# Refining a minibinder against a bacterial DUF1854 protein

The target is a bacterial protein containing a DUF1854 domain. Its binding site combines a loop running from Ala31 to Glu36, neighbouring strands, and a helix bearing Arg75 and Met76.

Target sequence: MSFHLERDNFGRLVLIDAAGVRHVDVSPVQAFPLSEPGRHISILDAGGRELVSLDSLAGLDPRVRATLEAELAERMFVPEIVKIVNTPSEMEPSTWTVETDRGVVTFTVEGEDSIHLRDRGRVSIVDSHGIRYEIRDARKLDAHSRRVLEPYL

Starting minibinder, 68 residues: MSEEEKEELREKLKELFKKVREENKGSGYKEWQIILIAYFAAARKFGESFLEWNAEFGFEEFAKLVQR

Co-folded model of the target and the binder:
Amino acid sequence: MSFHLERDNFGRLVLIDAAGVRHVDVSPVQAFPLSEPGRHISILDAGGRELVSLDSLAGLDPRVRATLEAELAERMFVPEIVKIVNTPSEMEPSTWTVETDRGVVTFTVEGEDSIHLRDRGRVSIVDSHGIRYEIRDARKLDAHSRRVLEPYL
Amino acid sequence: MSEEEKEELREKLKELFKKVREENKGSGYKEWQIILIAYFAAARKFGESFLEWNAEFGFEEFAKLVQR
Repeated sequence: MSFHLERDNFGRLVLIDAAGVRHVDVSPVQAFPLSEPGRHISILDAGGRELVSLDSLAGLDPRVRATLEAELAERMFVPEIVKIVNTPSEMEPSTWTVETDRGVVTFTVEGEDSIHLRDRGRVSIVDSHGIRYEIRDARKLDAHSRRVLEPYL
Repeated sequence: MSEEEKEELREKLKELFKKVREENKGSGYKEWQIILIAYFAAARKFGESFLEWNAEFGFEEFAKLVQR
């Protein structure tokens, strides 16, 4: 086995290499999370040096794979908007305050082209800094949130 | 590695970087982190040709190339 993963008392990911050296606060990253999920993975140390290069998560020890998947998902997890809390201005740019599965977030929407209806009621919103948020199904939102979104759909 | 091979690889490296950046947009990575992700992806994807290129030019030249 070429490496091990554990967490320290602060929740930081620790990699133990084949020589037994501990590398604290390592970061798993993937090059193509959308088109090739679970492939082209690098585990970087705090200085950006590649400690481990993985072609795929397939075939890893199941616990190691689950740990890496959780870390990658945390980084690539698009916050899910579950409620729109405020009433954004009709004039753009507008300020949106939303409840997400990662907490309450406030961001700026530059215009109509930042809000996209996808399939099955999914709505994608990109803020002024390029951060993406998703509504899983706009039809299931509360009445206020639906009213805020309606002009953009 | 010939000058033609170097130029072909440079174009492939720029395209790989663009894809990495687009797919990781919104993940909170800073530009230098995207460059590192692409650099290590290039090593995996292009193998020996990238190793030869990198031995001559190195990371700093890779970063300059993809940021243009």

The binder meets the site with its first two helices and the loop between them. Every structure and outcome here reflects how a structure prediction model sees the interface, and none comes from an experiment.

## 1. I37F

I37F makes a far poorer predicted binder than the starting design. Binder Ile37, in helix 2, packs against target Val29 and Ala31; with phenylalanine, no reliable pose emerges. The ring may be too bulky for this spot.

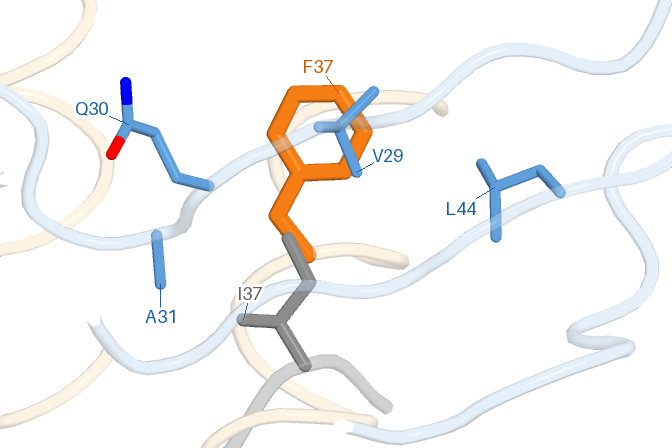
I37F beside target Val29, Ala31 and Leu44, with the old side chain gray, the new one orange and target residues blue. In every panel, a dashed line is a polar contact in that particular model; the text goes by what most predictions agree on, which may be fewer bonds.

## 2. G26N/W32E/F40L

G26N/W32E/F40L outperforms the start in silico and becomes the best design so far. In the binder's loop, Gly26 only grazes the target, whereas Asn26 hydrogen-bonds to the backbone of target Phe77 and Arg132 and packs against Val78. In helix 2, neither Trp32 nor Glu32 makes steady contact, and Leu40 keeps Phe40's packing on target Glu50 but not on Leu44. No single mutation can take the credit.

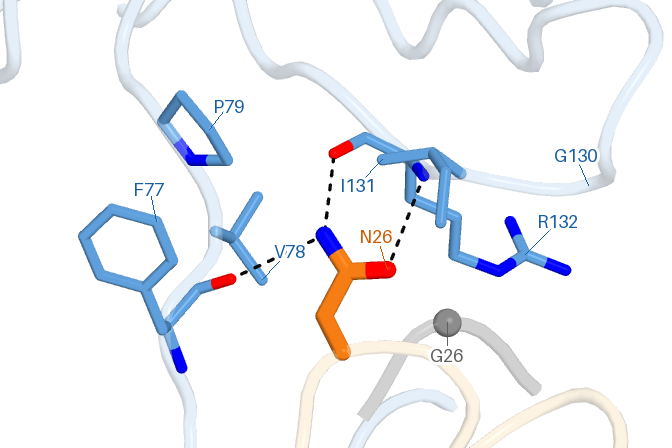
G26N near target Phe77, Val78 and Arg132.

## 3. Y29I

Computed binding goes down with Y29I. The binder's loop residue Tyr29 rests against target Val29 and Arg75, while the shorter isoleucine holds neither, probably for lack of reach. Binder Asn26 also loses its side-chain hydrogen bonds to the target backbone.

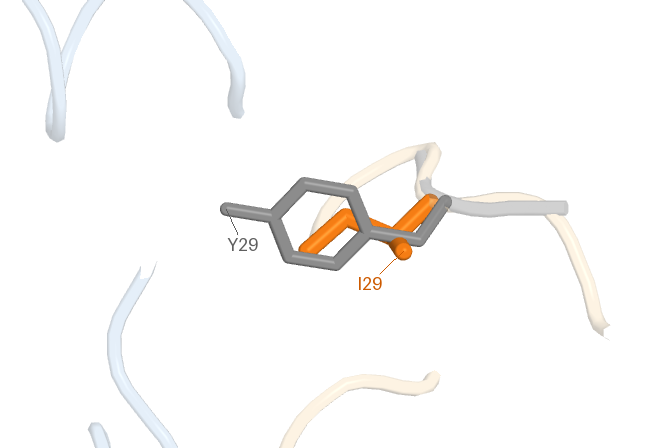
Y29I with the old binder laid onto the new pose and no target residue close enough to draw.

## 4. S27L

S27L is predicted to be advantageous and is carried forward. Binder Ser27, in the loop, only brushes target Arg75 and Met76. Leucine packs against both, and its backbone hydrogen-bonds to Arg75. Binder Asn26 gives up its bonds to target Phe77 and Arg132, so the new nonpolar packing seems to outweigh them.

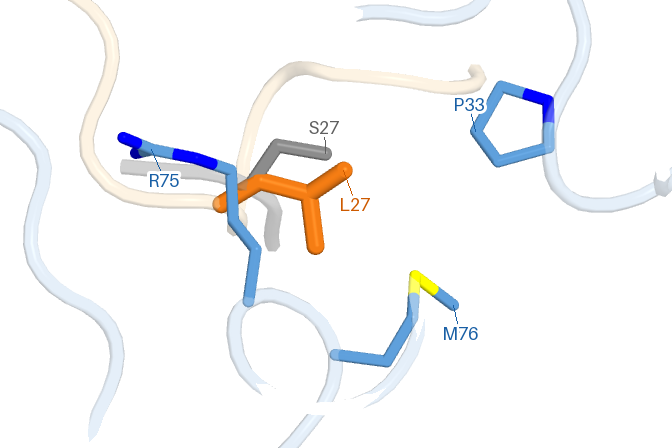
S27L beside target Pro33, Arg75 and Met76, with the old binder laid onto the new pose.

## 5. N24L

N24L is predicted to be severely damaging. Binder Asn24, in helix 1, hydrogen-bonds to the backbone of target Gln30 and Ala31 and packs on Pro33. Leucine is similar in size and keeps the packing, but has no amide, which probably leaves those backbone groups unsatisfied. Binder Leu27's bond to target Arg75 also disappears.

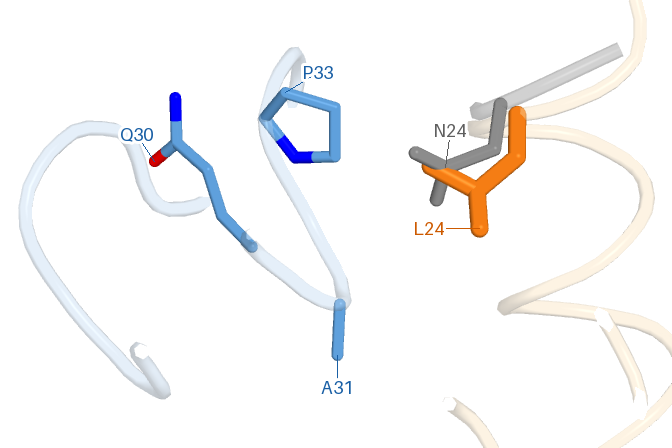
N24L next to target Gln30, Ala31 and Pro33.

## 6. V20F

The V20F candidate is expected to be a much weaker binder. Binder Val20, in helix 1, packs against target Phe32, but the mutant cannot be placed with confidence. A second ring likely crowds a space that valine already fills.

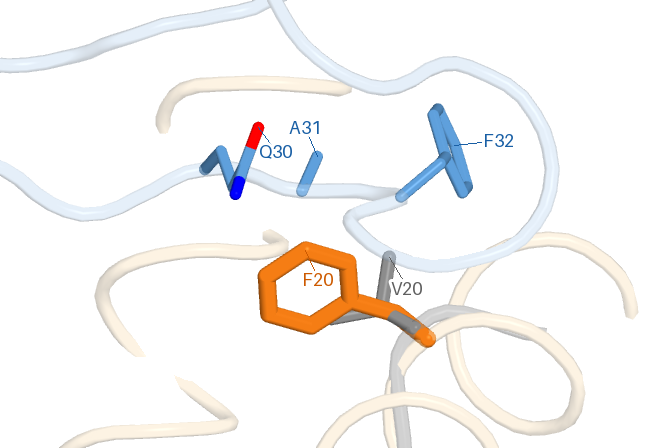
V20F near target Gln30, Ala31 and Phe32, with the variant laid onto the earlier design's pose.

## 7. K45I

With K45I, computed binding goes up, making this the best design so far. Binder Lys45, in helix 2, has no lasting contact, whereas isoleucine packs against target Phe32 and His40. A compact hydrophobic side chain plausibly suits these rings better than a flexible, charged one. Binder Arg44 also gains packing on target Leu54.

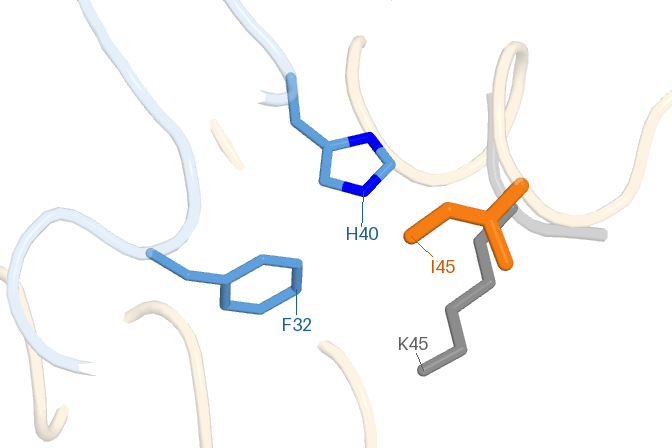
K45I beside target Phe32 and His40.

## 8. L27S

The reversion L27S underperforms the best design so far in silico. Binder Ser27 keeps the backbone hydrogen bond to target Arg75 but loses the packing on Arg75 and Met76. Binder Asn26 regains a bond to target Arg132 without making up the difference, which again points to the value of leucine's side chain.

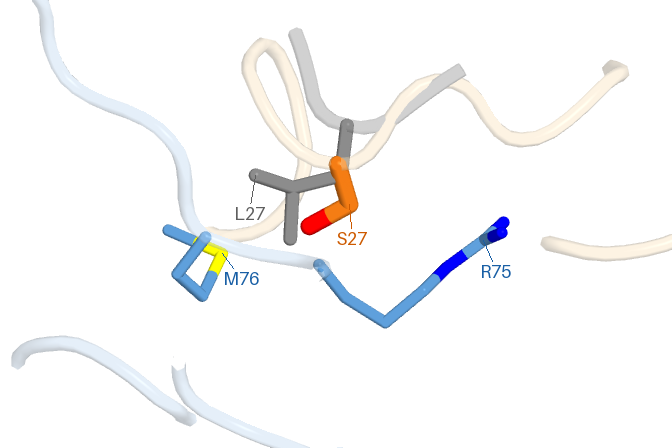
L27S near target Arg75 and Met76, with the old binder laid onto the new pose.

## 9. K6R/N24L/Q33E

K6R/N24L/Q33E gives a poorer predicted binder. Binder position 6, in helix 1, stays out of contact, and Leu24 again lacks the bonds to target Gln30 and Ala31. In helix 2, Glu33 forms a salt bridge with target Arg75 where Gln33 had no steady partner, but binder Leu27 loses hold of that arginine. The setback is smaller than with N24L alone, perhaps through the new charge pairing, although the background design also differs.

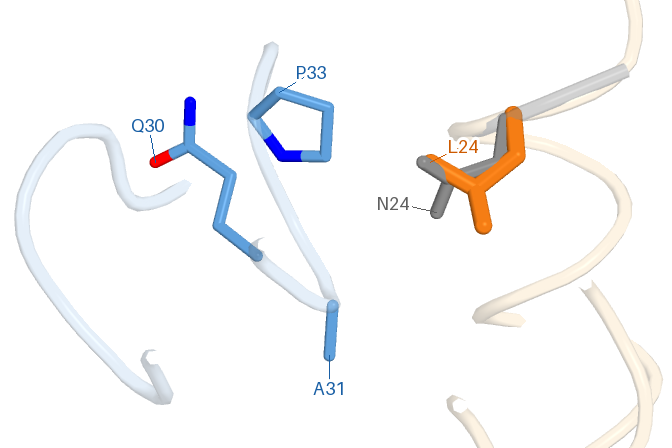
N24L beside target Gln30, Ala31 and Pro33, with the old binder laid onto the new pose.

## 10. L16E/K19Y/L27Y

Computed binding falls sharply with L16E/K19Y/L27Y. In helix 1, binder Leu16 packs on target Phe32, which Glu16 hardly reaches; Tyr19 keeps lysine's contact with that ring and adds a hydrogen bond to target Ser35. Binder Tyr27 packs on target Pro33, Arg75 and Met76 but lacks the backbone bond to Arg75. Trading hydrophobic cover for a charge near Phe32 may be costly, though the effects cannot be separated.

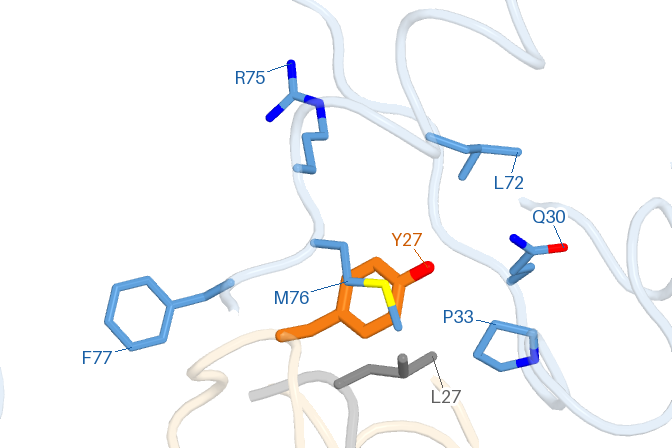
L27Y among target Pro33, Leu72, Arg75 and Met76.

## 11. E23V

E23V is a far poorer predicted binder. Binder Glu23, in helix 1, lies along the target loop from Phe32 to Ser35, hydrogen-bonding to the backbone of Leu34 and Ser35 and to the serine's side chain. With valine, no dependable pose is found, presumably because its short, nonpolar side chain cannot accept these bonds.

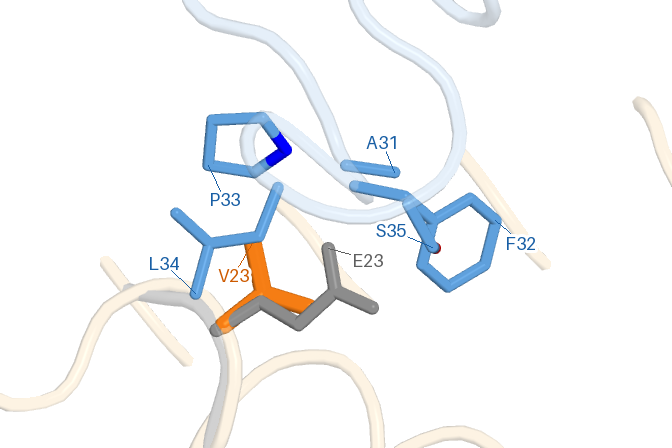
E23V along target Phe32 to Ser35, with the variant laid onto the earlier design's pose.

## 12. R44H

R44H is expected to be a weaker binder. From helix 2, binder Arg44 packs against target His40, Ser53, Leu54 and Asp55, hydrogen-bonding to Ser53 and the Leu54 backbone. Histidine retains only the His40 contact and appears too short to reach the rest.

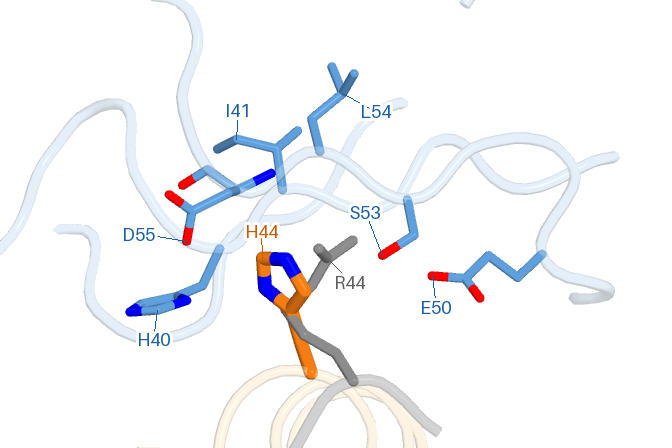
R44H near target His40, Ser53, Leu54 and Asp55.

## 13. K25Q

K25Q is predicted to be tolerated, with essentially no change, and is not carried forward. Binder Lys25, at the end of helix 1, has no steady contact, and glutamine merely skims target Ile131. Swapping polar residues at the rim seems to matter little here.

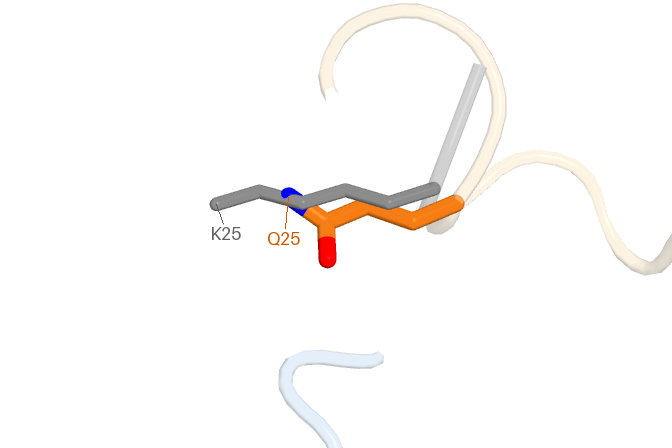
K25Q, with no target residue close enough to draw.

## 14. V20I/E23K/L27F

V20I/E23K/L27F underperforms by a wide margin in silico. The mutations enlarge the binder residues facing target Phe32 and Met76 and reverse the charge of Glu23, and the resulting pose is too uncertain to interpret. Lysine cannot accept glutamate's hydrogen bonds, making E23K a likely but unproven contributor.

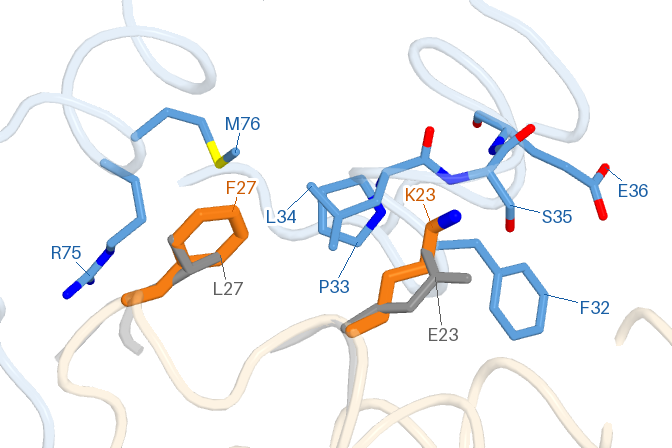
E23K and L27F near target Phe32 to Glu36, Arg75 and Met76, with the variant laid onto the earlier design's pose.

## 15. L40Q

For L40Q, computed binding goes down steeply. Binder Gln40 packs on target Glu50 just as leucine does, and the only listed loss is binder Glu23's packing on target Ser35. The contacts do not explain so large a drop, though this helix 2 position may need a nonpolar side chain.

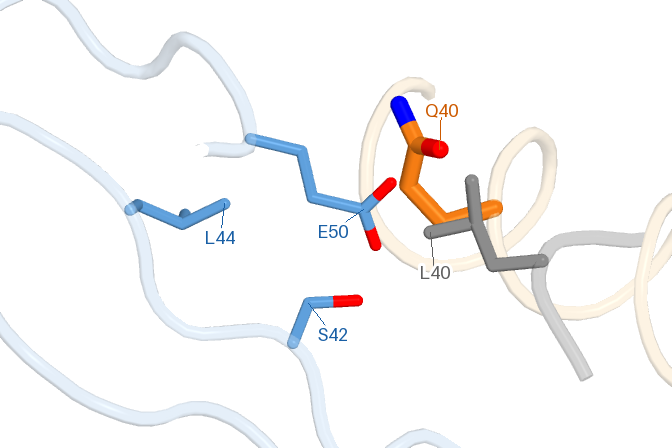
L40Q beside target Ser42, Leu44 and Glu50.

## 16. Y29R

Y29R is predicted to be highly damaging. Binder Arg29 still touches target Val29, but puts a positive charge close to target Arg75, where tyrosine offered a ring to pack against. Binder Leu27 loses its contacts with Arg75 too. Repulsion may explain why arginine fares worse here than isoleucine did.

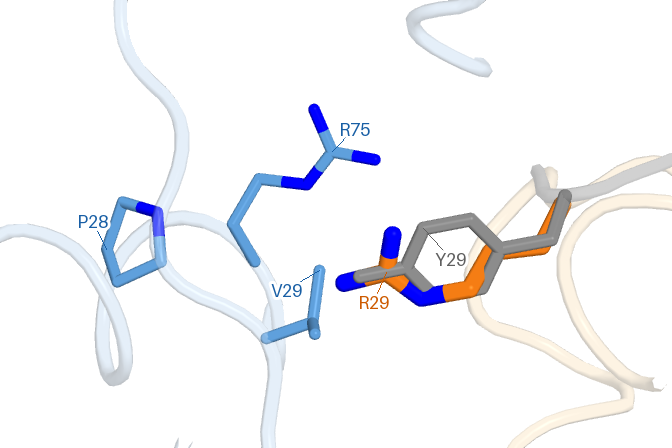
Y29R near target Pro28, Val29 and Arg75, with the old binder laid onto the new pose.

## 17. L27I

The L27I candidate is a poorer predicted binder. Binder Ile27 still packs on target Arg75 and Met76, but its backbone bond to Arg75 is gone, as is binder Tyr29's packing there. Branching next to the backbone may shift the loop, a cost that new bonds from binder Arg44 to target Ser42 and Glu50 do not offset.

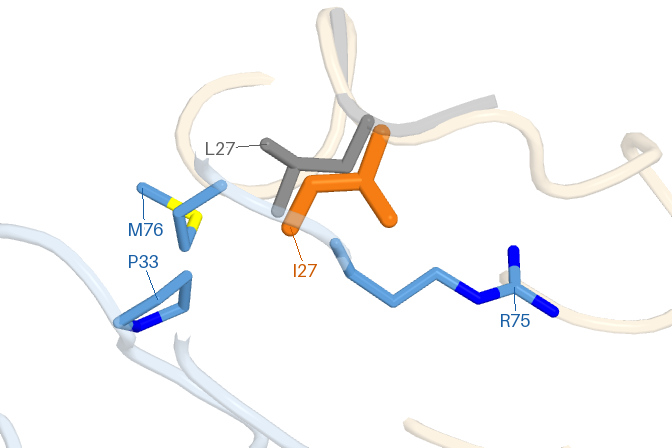
L27I beside target Pro33, Arg75 and Met76.

## What this target wants from a binder

The best design overall is candidate 7, which carries G26N/S27L/W32E/F40L/K45I. It is a far better predicted binder than the start, with a confidently modelled interface.

Final sequence: MSEEEKEELREKLKELFKKVREENKNLGYKEEQIILIAYLAAARIFGESFLEWNAEFGFEEFAKLVQR

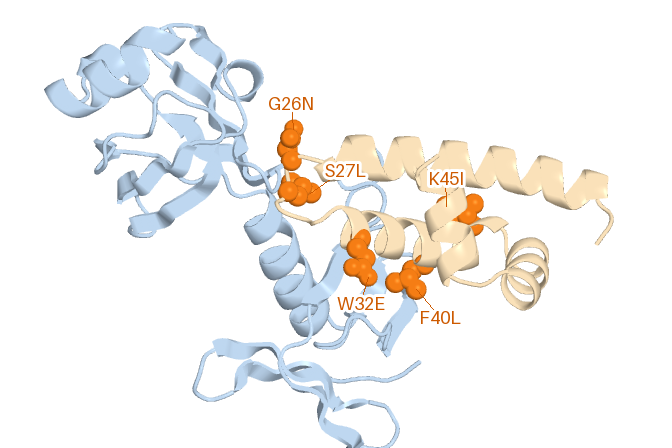
The final complex, with the target pale blue, the binder pale orange and side chains that differ from the start as orange spheres.

The predictions favor polar anchors on the binder: Glu23 and Asn24 bond to the target backbone between Gln30 and Ser35, and the long Arg44 reaches target Ser53 and Leu54.

Around these, they favor well-fitted hydrophobic side chains. Binder Leu16, Val20 and Ile45, together with Lys19, surround target Phe32; Ile37 meets target Val29 and Ala31; and Leu40 rests on target Glu50. In the binder's loop, Leu27 and aromatic Tyr29 pack against target Arg75, with leucine preferred over serine or isoleucine.

The models argue against nonpolar replacements at binder positions 23 and 24, phenylalanine at 20 or 37, glutamine at 40, a shorter side chain at 44, and positive charge at 29, beside target Arg75.